The starting design is a nanobody of 119 residues, modelled against a lipopolysaccharide core biosynthesis protein from Citrobacter.

Target sequence, which may be one domain of the protein: MNILKGEPLNDINESNKEDIKACIQQLHRAGLASNDIHAGNFIRTPSGELRIIDLSCKGSLKICQANDILVLQNKYHMNIEGQGLVYKLIQLKEKFRRLSRKMRGK

Starting binder sequence: EVQLVESGGGLVKPGGSLRLSCAASGFTVSDDTMAWFRQAPGKEREFVSKISVLGRTHYADSVKGRFTISRDNAKNSLYLQMNSLRAEDTAVYYCARDLSFIDGDLFIWGQGTLVTVSS

Computed backbone of the complex, before any changes:
């Protein structure tokens, strides 16, 4: 397997969103988190599978994992949901922050 | 805890067939990329086949058309059907949880099952 080969994605879009979701869910089940979701952190290997690079979680795993899901949900409009109380609280907090920013920008 | 137990290895003549099994416990095989690797004496462990979470299959060029990877979610098991076996297929075969999609060479390995292809 040629681990060092591949190209970063240019964008997260309809053609790769299912691969992105599967990759993040797999990462979370392995007890890790990205905490820095963007196209450049996903490498399309020659086999066509995704690798993830530059994992940036330095705090609570549950918070980092929640942030991963919320970015996919809110920025990239993916049908994906987190689980547990920590996720639900962070989801609510993020909705509040987005509303507050929208109000201030007017 | 997490375990992978391979079975089905043995002695087989060239041109024969063998089906390897890998029973998983402690996780669900359909939730992860699963793979088969093999290691011949004196050589590095090499990729044979994998099946992704989304069901896509991949094969090393040396086994394409002869080997088939599959999984049975009800039995929480991974399989490798090996047809048209050759002497160069002789190796210890390993079932693996393939976590290499994370930056690094992270795999969780079984203990292996020996396949000997010989007259």
């Amino acid at each position: 397997m040629n681990i060092l080969k591949g190209e970063p994605l240019n964008d997260i879009n309809e053609s790769n969103k299912e691969d992105i979701k599967a990759c993040i869910q797999q990462l979370h089940r392995a007890g890790l988190a990205s905490n820095d979701i963007h196209a450049g952190n996903f490498i399309r290997t020659p086999s066509g599978e995704l690798r993830i690079i530059d994992l940036s979680c330095k705090g609570s795993l549950k918070i980092c994992q929640a942030n991963d899901i919320l970015v996919l949900q809110n920025k990239y409009h993916m049908n994906i949901e987190g689980q547990g109380l920590v996720y639900k609280l962070i989801q609510l907090k993020e909705k509040f922050r987005r509303l507050s920013r929208k109000m201030r920008g007017k | 805890e997490v375990q992978l137990v391979e079975s089905g290895g043995g002695l087989v003549k060239p041109g024969g067939s063998l089906r390897l099994s890998c029973a998983a416990s402690g996780f669900t095989v359909s939730d992860d990329t699963m793979a088969w690797f093999r290691q011949a004496p004196g050589k590095e462990r090499e990729f044979v086949s994998k099946i992704s979470v989304l069901g896509r299959t991949h094969y090393a060029d040396s086994v394409k058309g002869r080997f088939t990877i599959s999984r049975d979610n009800a039995k929480n098991s991974l399989y490798l059907q090996m047809n048209s076996l050759r002497a160069e297929d002789t190796a210890v075969y390993y079932c693996a949880r393939d976590l290499s999609f994370i930056d690094g060479d992270l795999f969780i390995w079984g203990q292996g099952t020996l396949v000997t292809v010989s007259s």

Residues are numbered sequentially along each chain, not by an antibody scheme. All structures and outcomes described here are computed predictions, plausible but not verified by measurement.

The binder sits across a helix and a strand of the target. In CDR1, D31 rests against target R29. In CDR2, V53 and L54 lie along the helix, R56 forms salt bridges with target D19 and E49, and H58 also reaches E49. In CDR3, F101 and I102 meet a largely hydrophobic patch around target L27, while D103 pairs with target R51. Each step edits the best design so far, called the template, and is compared with it.

The first step concerns F101->D, which is predicted to hurt binding severely. In the template, binder F101 packs against target C23, Q26, L27 and I52, and its backbone hydrogen-bonds to that of I52. The aspartate variant has no reliable placement on the target. A short, charged side chain probably cannot fill the space of the ring, and it is costly to strip of water among nonpolar neighbours.

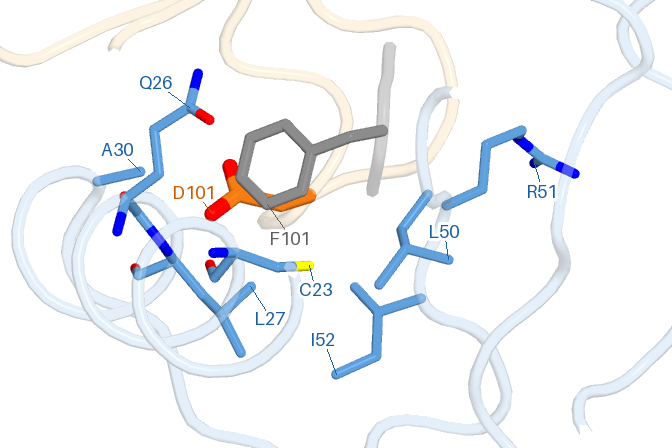
F101->D laid onto the template's pose, with the old side chain in gray, the new one in orange and target residues, including C23, Q26, L27 and I52, in blue. In every panel, a dashed line is a polar contact in that particular model; the discussion ignores those that don't recur across predictions.

The next edit, H58->Y, is a predicted regression from the template. Binder H58 lies against target S47 and E49 and hydrogen-bonds to E49, whereas the tyrosine variant's pose is uncertain. Tyrosine can also donate a hydrogen bond, but its hydroxyl sits farther from the backbone and may overshoot the carboxylate.

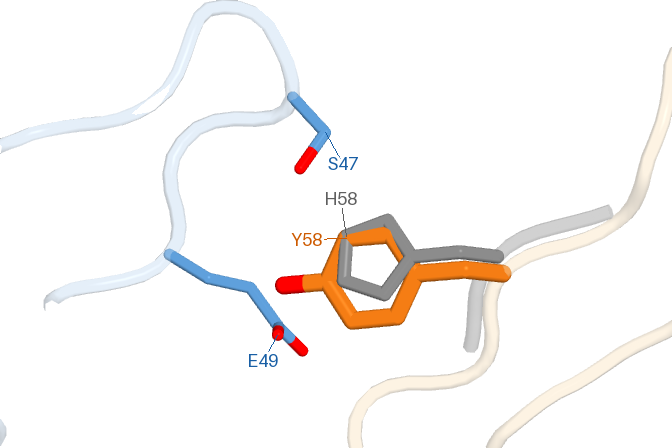
H58->Y beside target S47 and E49.

The sequence containing H58->E is expected to bind far more loosely than the template. No dependable pose remains to compare with the histidine's, but the edit would put an acid next to target E49 in place of a hydrogen-bond partner. Charge repulsion could explain why glutamate fares worse than neutral tyrosine.

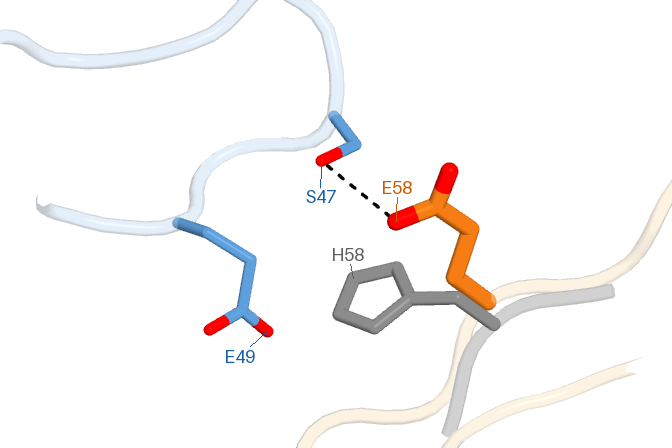
H58->E with target S47 and E49.

For the S100->D variant, the computed verdict is strongly detrimental. Binder S100, in CDR3, only grazes target R51, and the variant cannot be placed with confidence. An acid near an arginine might look favorable, and so slight a contact does not explain the loss. One possibility is that aspartate disturbs the loop just ahead of binder F101.

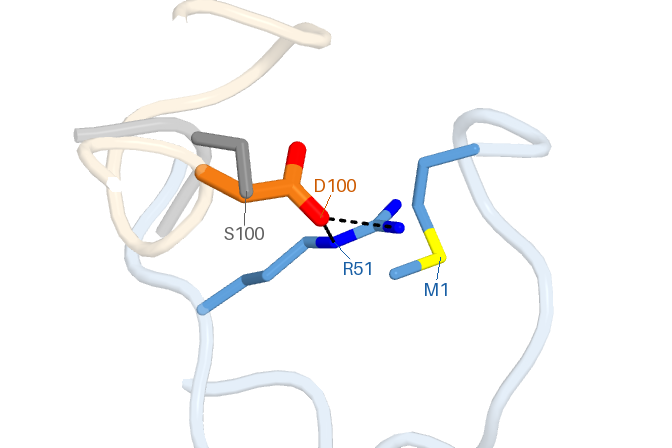
S100->D with target M1 and R51.

With D103->L in place, predicted binding is much weaker than for the template. Binder D103 forms a salt bridge with target R51, makes a backbone-to-backbone hydrogen bond with I52 and packs against I53. The leucine variant settles into no clear pose. Leucine cannot keep the charge pairing, and its nonpolar bulk may be a poor fit at this edge of the strand.

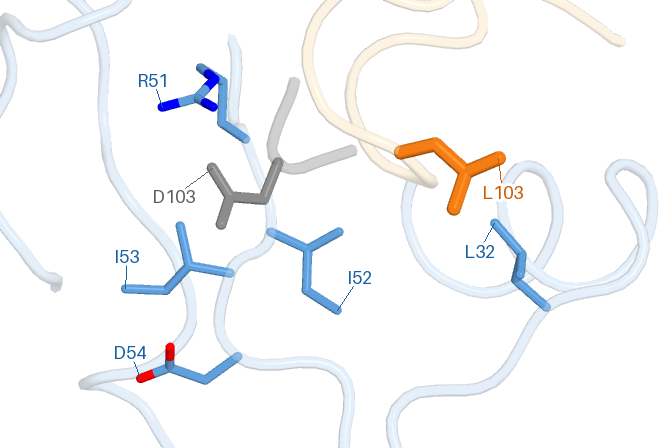
D103->L laid onto the template's pose, with target L32, R51, I52, I53 and D54.

Turning to D103->E, the prediction is that it hurts binding, though less than leucine does. Glutamate keeps the charge that pairs with target R51, yet the modelled complex is again uncertain. Charge alone therefore seems insufficient, and the extra methylene may carry the carboxylate out of position.

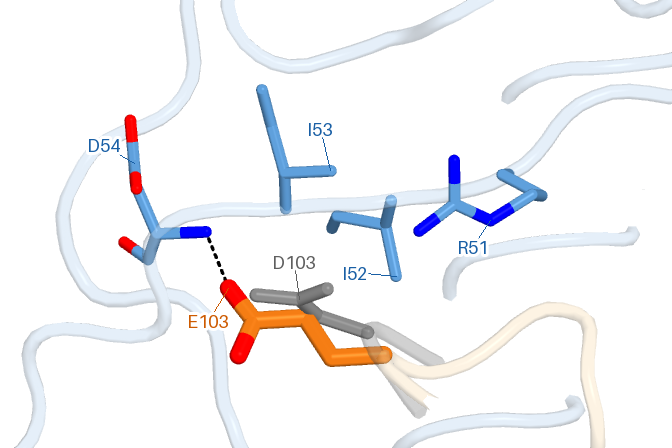
D103->E alongside target R51, I52, I53 and D54.

The edit R56->K registers as a large predicted regression from the template. Binder R56 bridges target D19 and E49, although it also lies near the like charge of target R44. Lysine stays positive, but the variant has no trustworthy pose. Its single amino group probably cannot span two acids as arginine's broad guanidinium does.

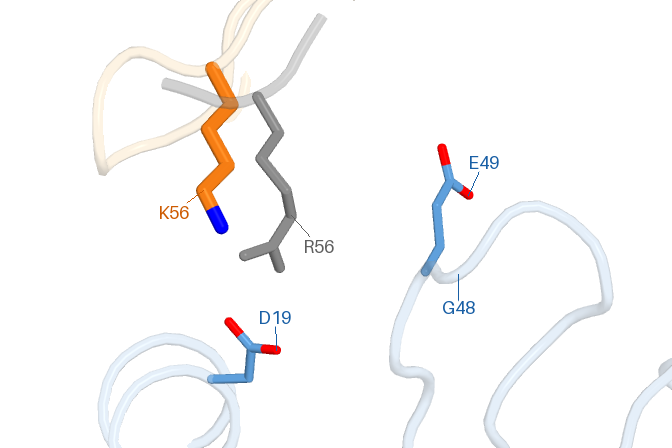
R56->K with target D19, G48 and E49.

The sequence carrying L54->R binds far more loosely in the prediction. Binder L54 rests on target E18, D19 and A22, and the arginine variant's position is unresolved. The two acids might seem to invite a positive charge. However, leucine may serve by covering A22 and the nonpolar parts of those side chains, and a second arginine could crowd binder R56, which already engages D19.

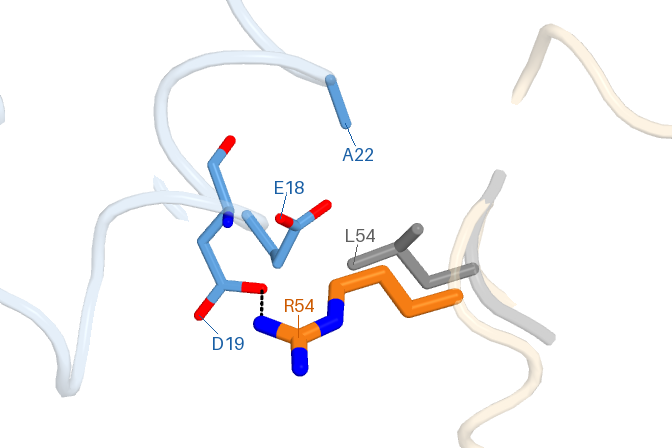
L54->R beside target E18, D19 and A22.

The G104->R variant is judged beneficial for predicted binding, and it becomes the template. Binder G104, in CDR3, makes only glancing contact with target R51, and the new arginine has no steady partner on the target, so its contacts do not explain the gain. The effect may be indirect, perhaps through the shape of the loop.

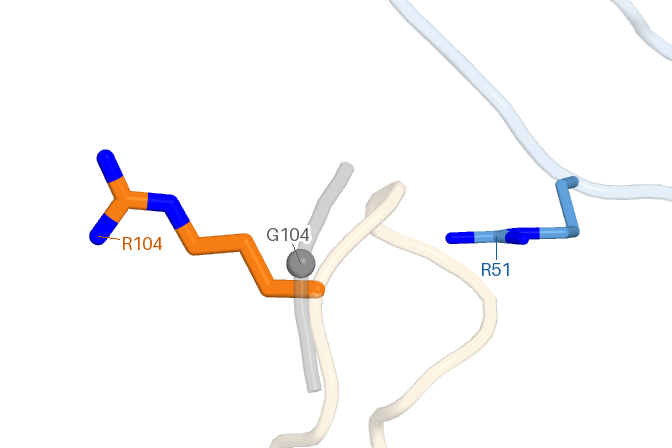
G104->R with target R51.

With F101->E made in the new template, binding is predicted to be much weaker. The edit removes the ring that sits among target C23, Q26, L27 and I52, and no convincing pose results. Glutamate reaches farther than the aspartate tried earlier and also fares badly, which suggests that extra length does not make a carboxylate acceptable in this patch.

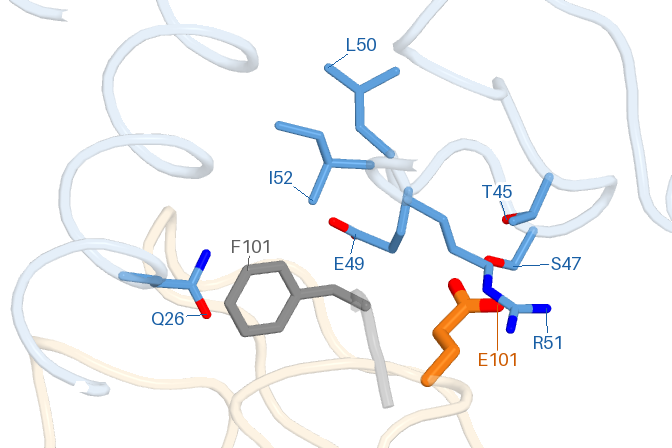
F101->E laid onto the template's pose, with target residues including Q26, E49, R51 and I52.

Next comes I102->Y, which is expected to hurt binding greatly. Binder I102 packs against target L27 and L32, a purely aliphatic contact, and the tyrosine variant lacks a well-defined placement. A long, rigid ring with a polar tip is probably too large for a space that suits isoleucine.

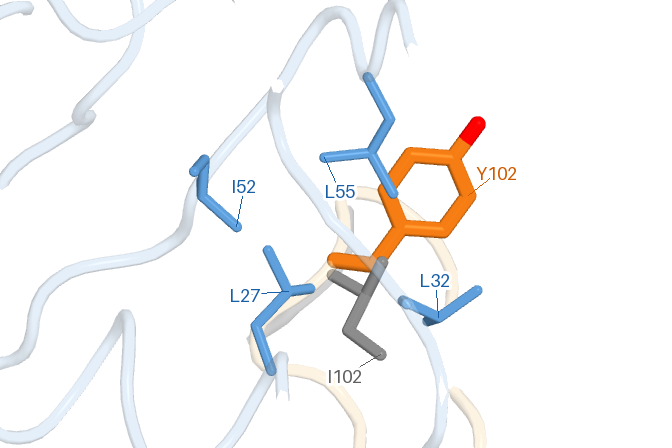
I102->Y among target L27, L32, I52 and L55.

The edit D103->A is a large computed regression from the template. In this template, which carries R104, binder D103 only packs against target I53 and no longer shows its salt bridge. Even so, shortening it to alanine leaves the pose in doubt. Together with the leucine and glutamate results, this hints that aspartate's size and polarity also support the conformation of CDR3.

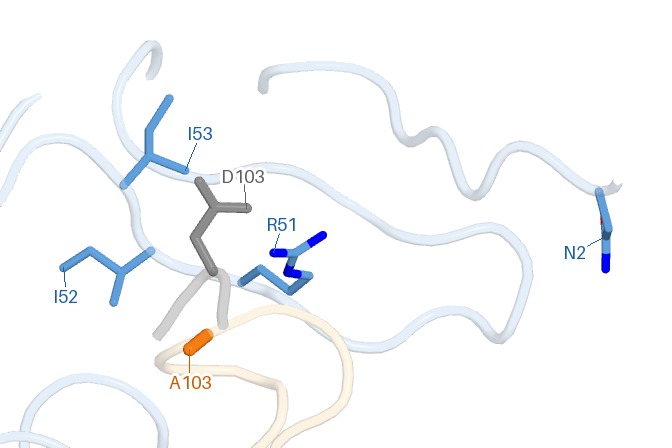
D103->A with target N2, R51, I52 and I53.

The sequence containing R104->V is predicted to bind far more loosely, so arginine stays. Binder R104 has no persistent target contact to lose, and the valine variant cannot be placed reliably, so contacts again offer no explanation. Valine branches close to the backbone and may disfavor a loop shape open to both glycine and arginine.

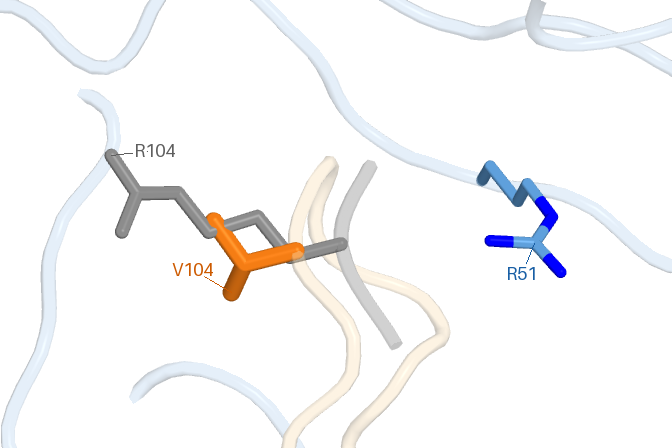
R104->V with target R51.

For V53->E, the predicted verdict is strongly detrimental. Binder V53 lies against A22 and Q26 on the target helix, while the glutamate variant finds no secure pose. The edit probably forces a longer, charged group into a close fit, on a helix that already carries the acids E18 and D19.

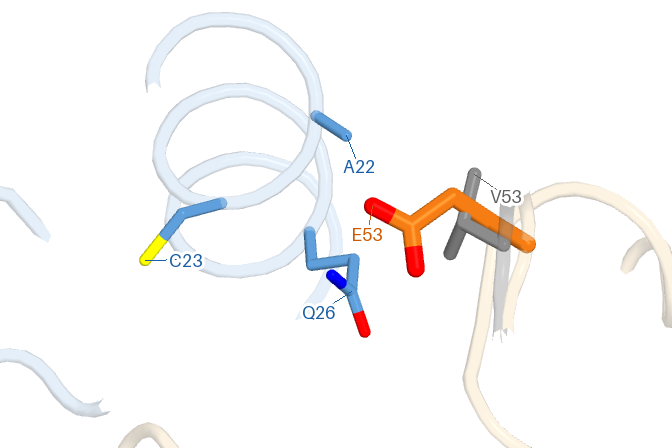
V53->E laid onto the template's pose, with target A22, C23 and Q26.

With L99->I in place, modelled binding is much weaker than for the template. Binder L99, in CDR3, only brushes target A30, and the variant's pose is indeterminate. That contact is too slight to account for the result. Because the two side chains are isomers, shape is the likely cause, with isoleucine's branch nearer the backbone perhaps straining the loop.

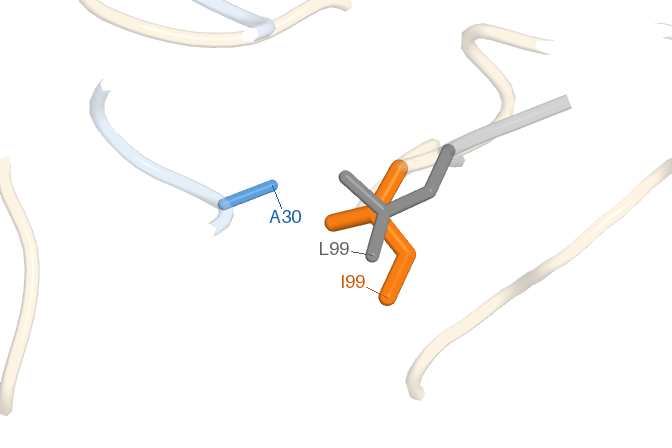
L99->I beside target A30.

The following step concerns F101->N, which is predicted to hurt binding severely. Asparagine replaces the ring's packing against target C23, Q26, L27 and I52 with no dependable arrangement. Since it is neutral, the losses with aspartate and glutamate are unlikely to stem from charge alone. All three edits remove a large hydrophobic surface.

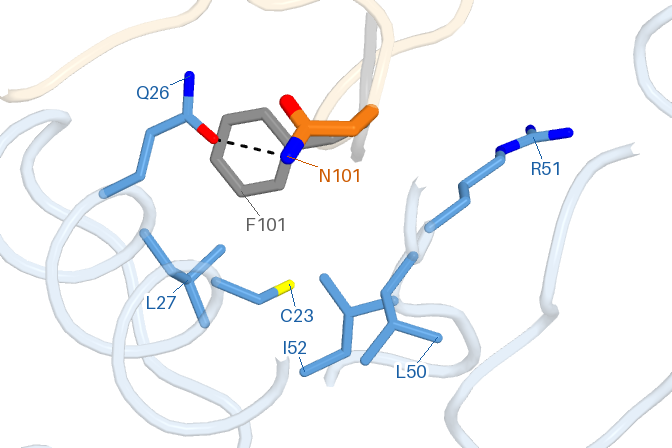
F101->N with target residues including C23, Q26, L27 and I52.

The edit D31->Q is a predicted improvement on the template and is carried forward alongside R104. Both the old and the new CDR1 residue pack against target R29 and make a backbone hydrogen bond to it, so the contacts do not reveal the source of the gain. A negative charge is apparently unnecessary beside this arginine, and the longer, neutral glutamine may lie more comfortably along it.

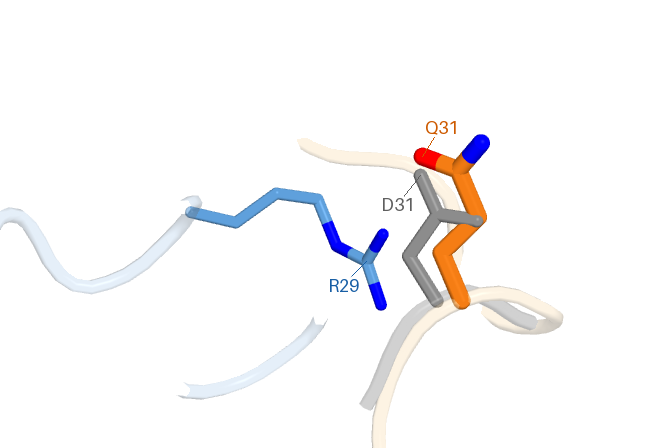
D31->Q beside target R29.

The sequence carrying T33->L is expected to bind far more loosely than the updated template. Binder T33, in CDR1, holds target Q26 through backbone and side-chain hydrogen bonds, and the leucine variant has no clear pose. Leucine lacks the hydroxyl and adds bulk, so it probably both removes a polar partner from Q26 and crowds it.

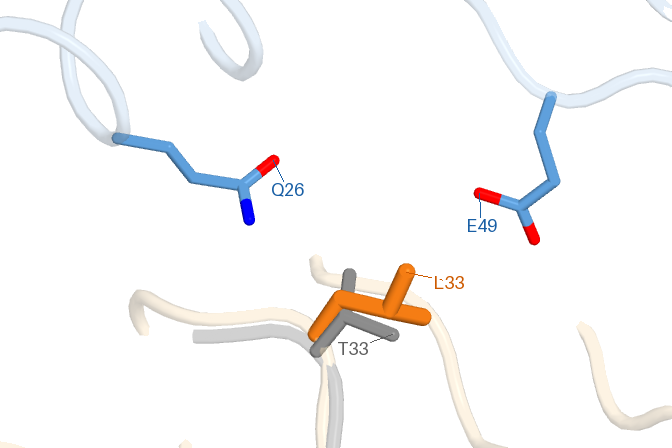
T33->L with target Q26 and E49.

For the S52->H variant, the computed verdict is beneficial, and the edit is kept. Binder S52, in CDR2, scarcely reaches target E49, whereas histidine packs against it and forms a hydrogen bond, which plausibly accounts for the gain. The interface also shifts elsewhere. Binder L99 now packs against target A30, and binder R56 is no longer close to the like charge of target R44. In exchange, binder V53 loses contact with target A22, and binder L54 with target E18.

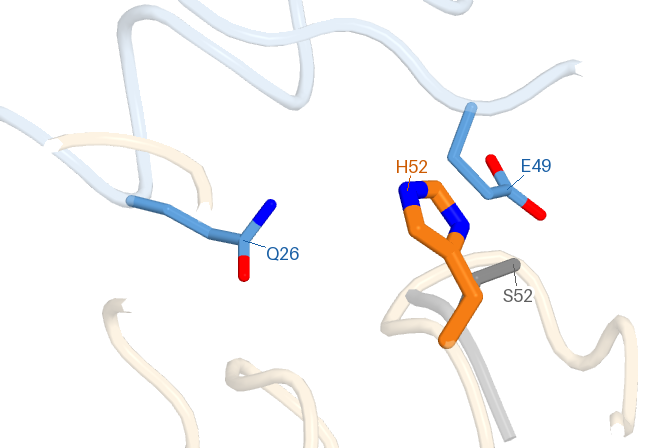
S52->H with target Q26 and E49.

The best design of the series combines D31->Q, S52->H and G104->R. It ranks far above the starting design in predicted binding, and its interface is modelled with confidence.

Final binder sequence: EVQLVESGGGLVKPGGSLRLSCAASGFTVSQDTMAWFRQAPGKEREFVSKIHVLGRTHYADSVKGRFTISRDNAKNSLYLQMNSLRAEDTAVYYCARDLSFIDRDLFIWGQGTLVTVSS

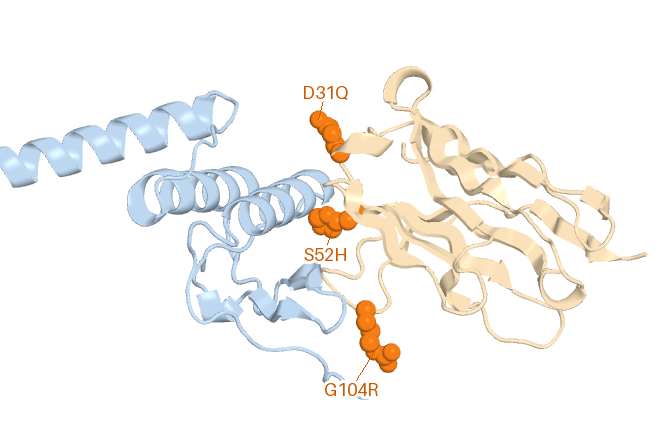
The whole final complex, with the target in pale blue, the binder in pale orange and the side chains that differ from the start as orange spheres.

Against this target, the predictions favor a CDR3 that fits the hydrophobic patch between helix and strand. Binder F101 supplies a large nonpolar ring against target C23, Q26, L27 and I52, along with backbone pairing to I52. It is flanked by aliphatic side chains whose shape appears to matter: I102 against target L27 and L32, and L99 against target A30.

Around that patch, the predictions favor well-placed polar partners. Binder R56 spans target D19 and E49, and histidines at binder positions 52 and 58 both hydrogen-bond to E49. Along the helix, they favor a small hydroxyl side chain at binder position 33 for target Q26, glutamine over aspartate at position 31 for target R29, and nonpolar residues at positions 53 and 54. Binder S100, D103 and R104 are also preferred over the alternatives tried, although none makes a steady target contact in the final complex.

The predictions disfavor small polar or acidic residues at binder position 101, acids at 53, 58 and 100, arginine at 54, added bulk at 33 and 102, and valine at 104. They also caution against assuming that similar residues are interchangeable here, since R56->K, L99->I and D103->E all preserve the general chemistry and still weaken predicted binding.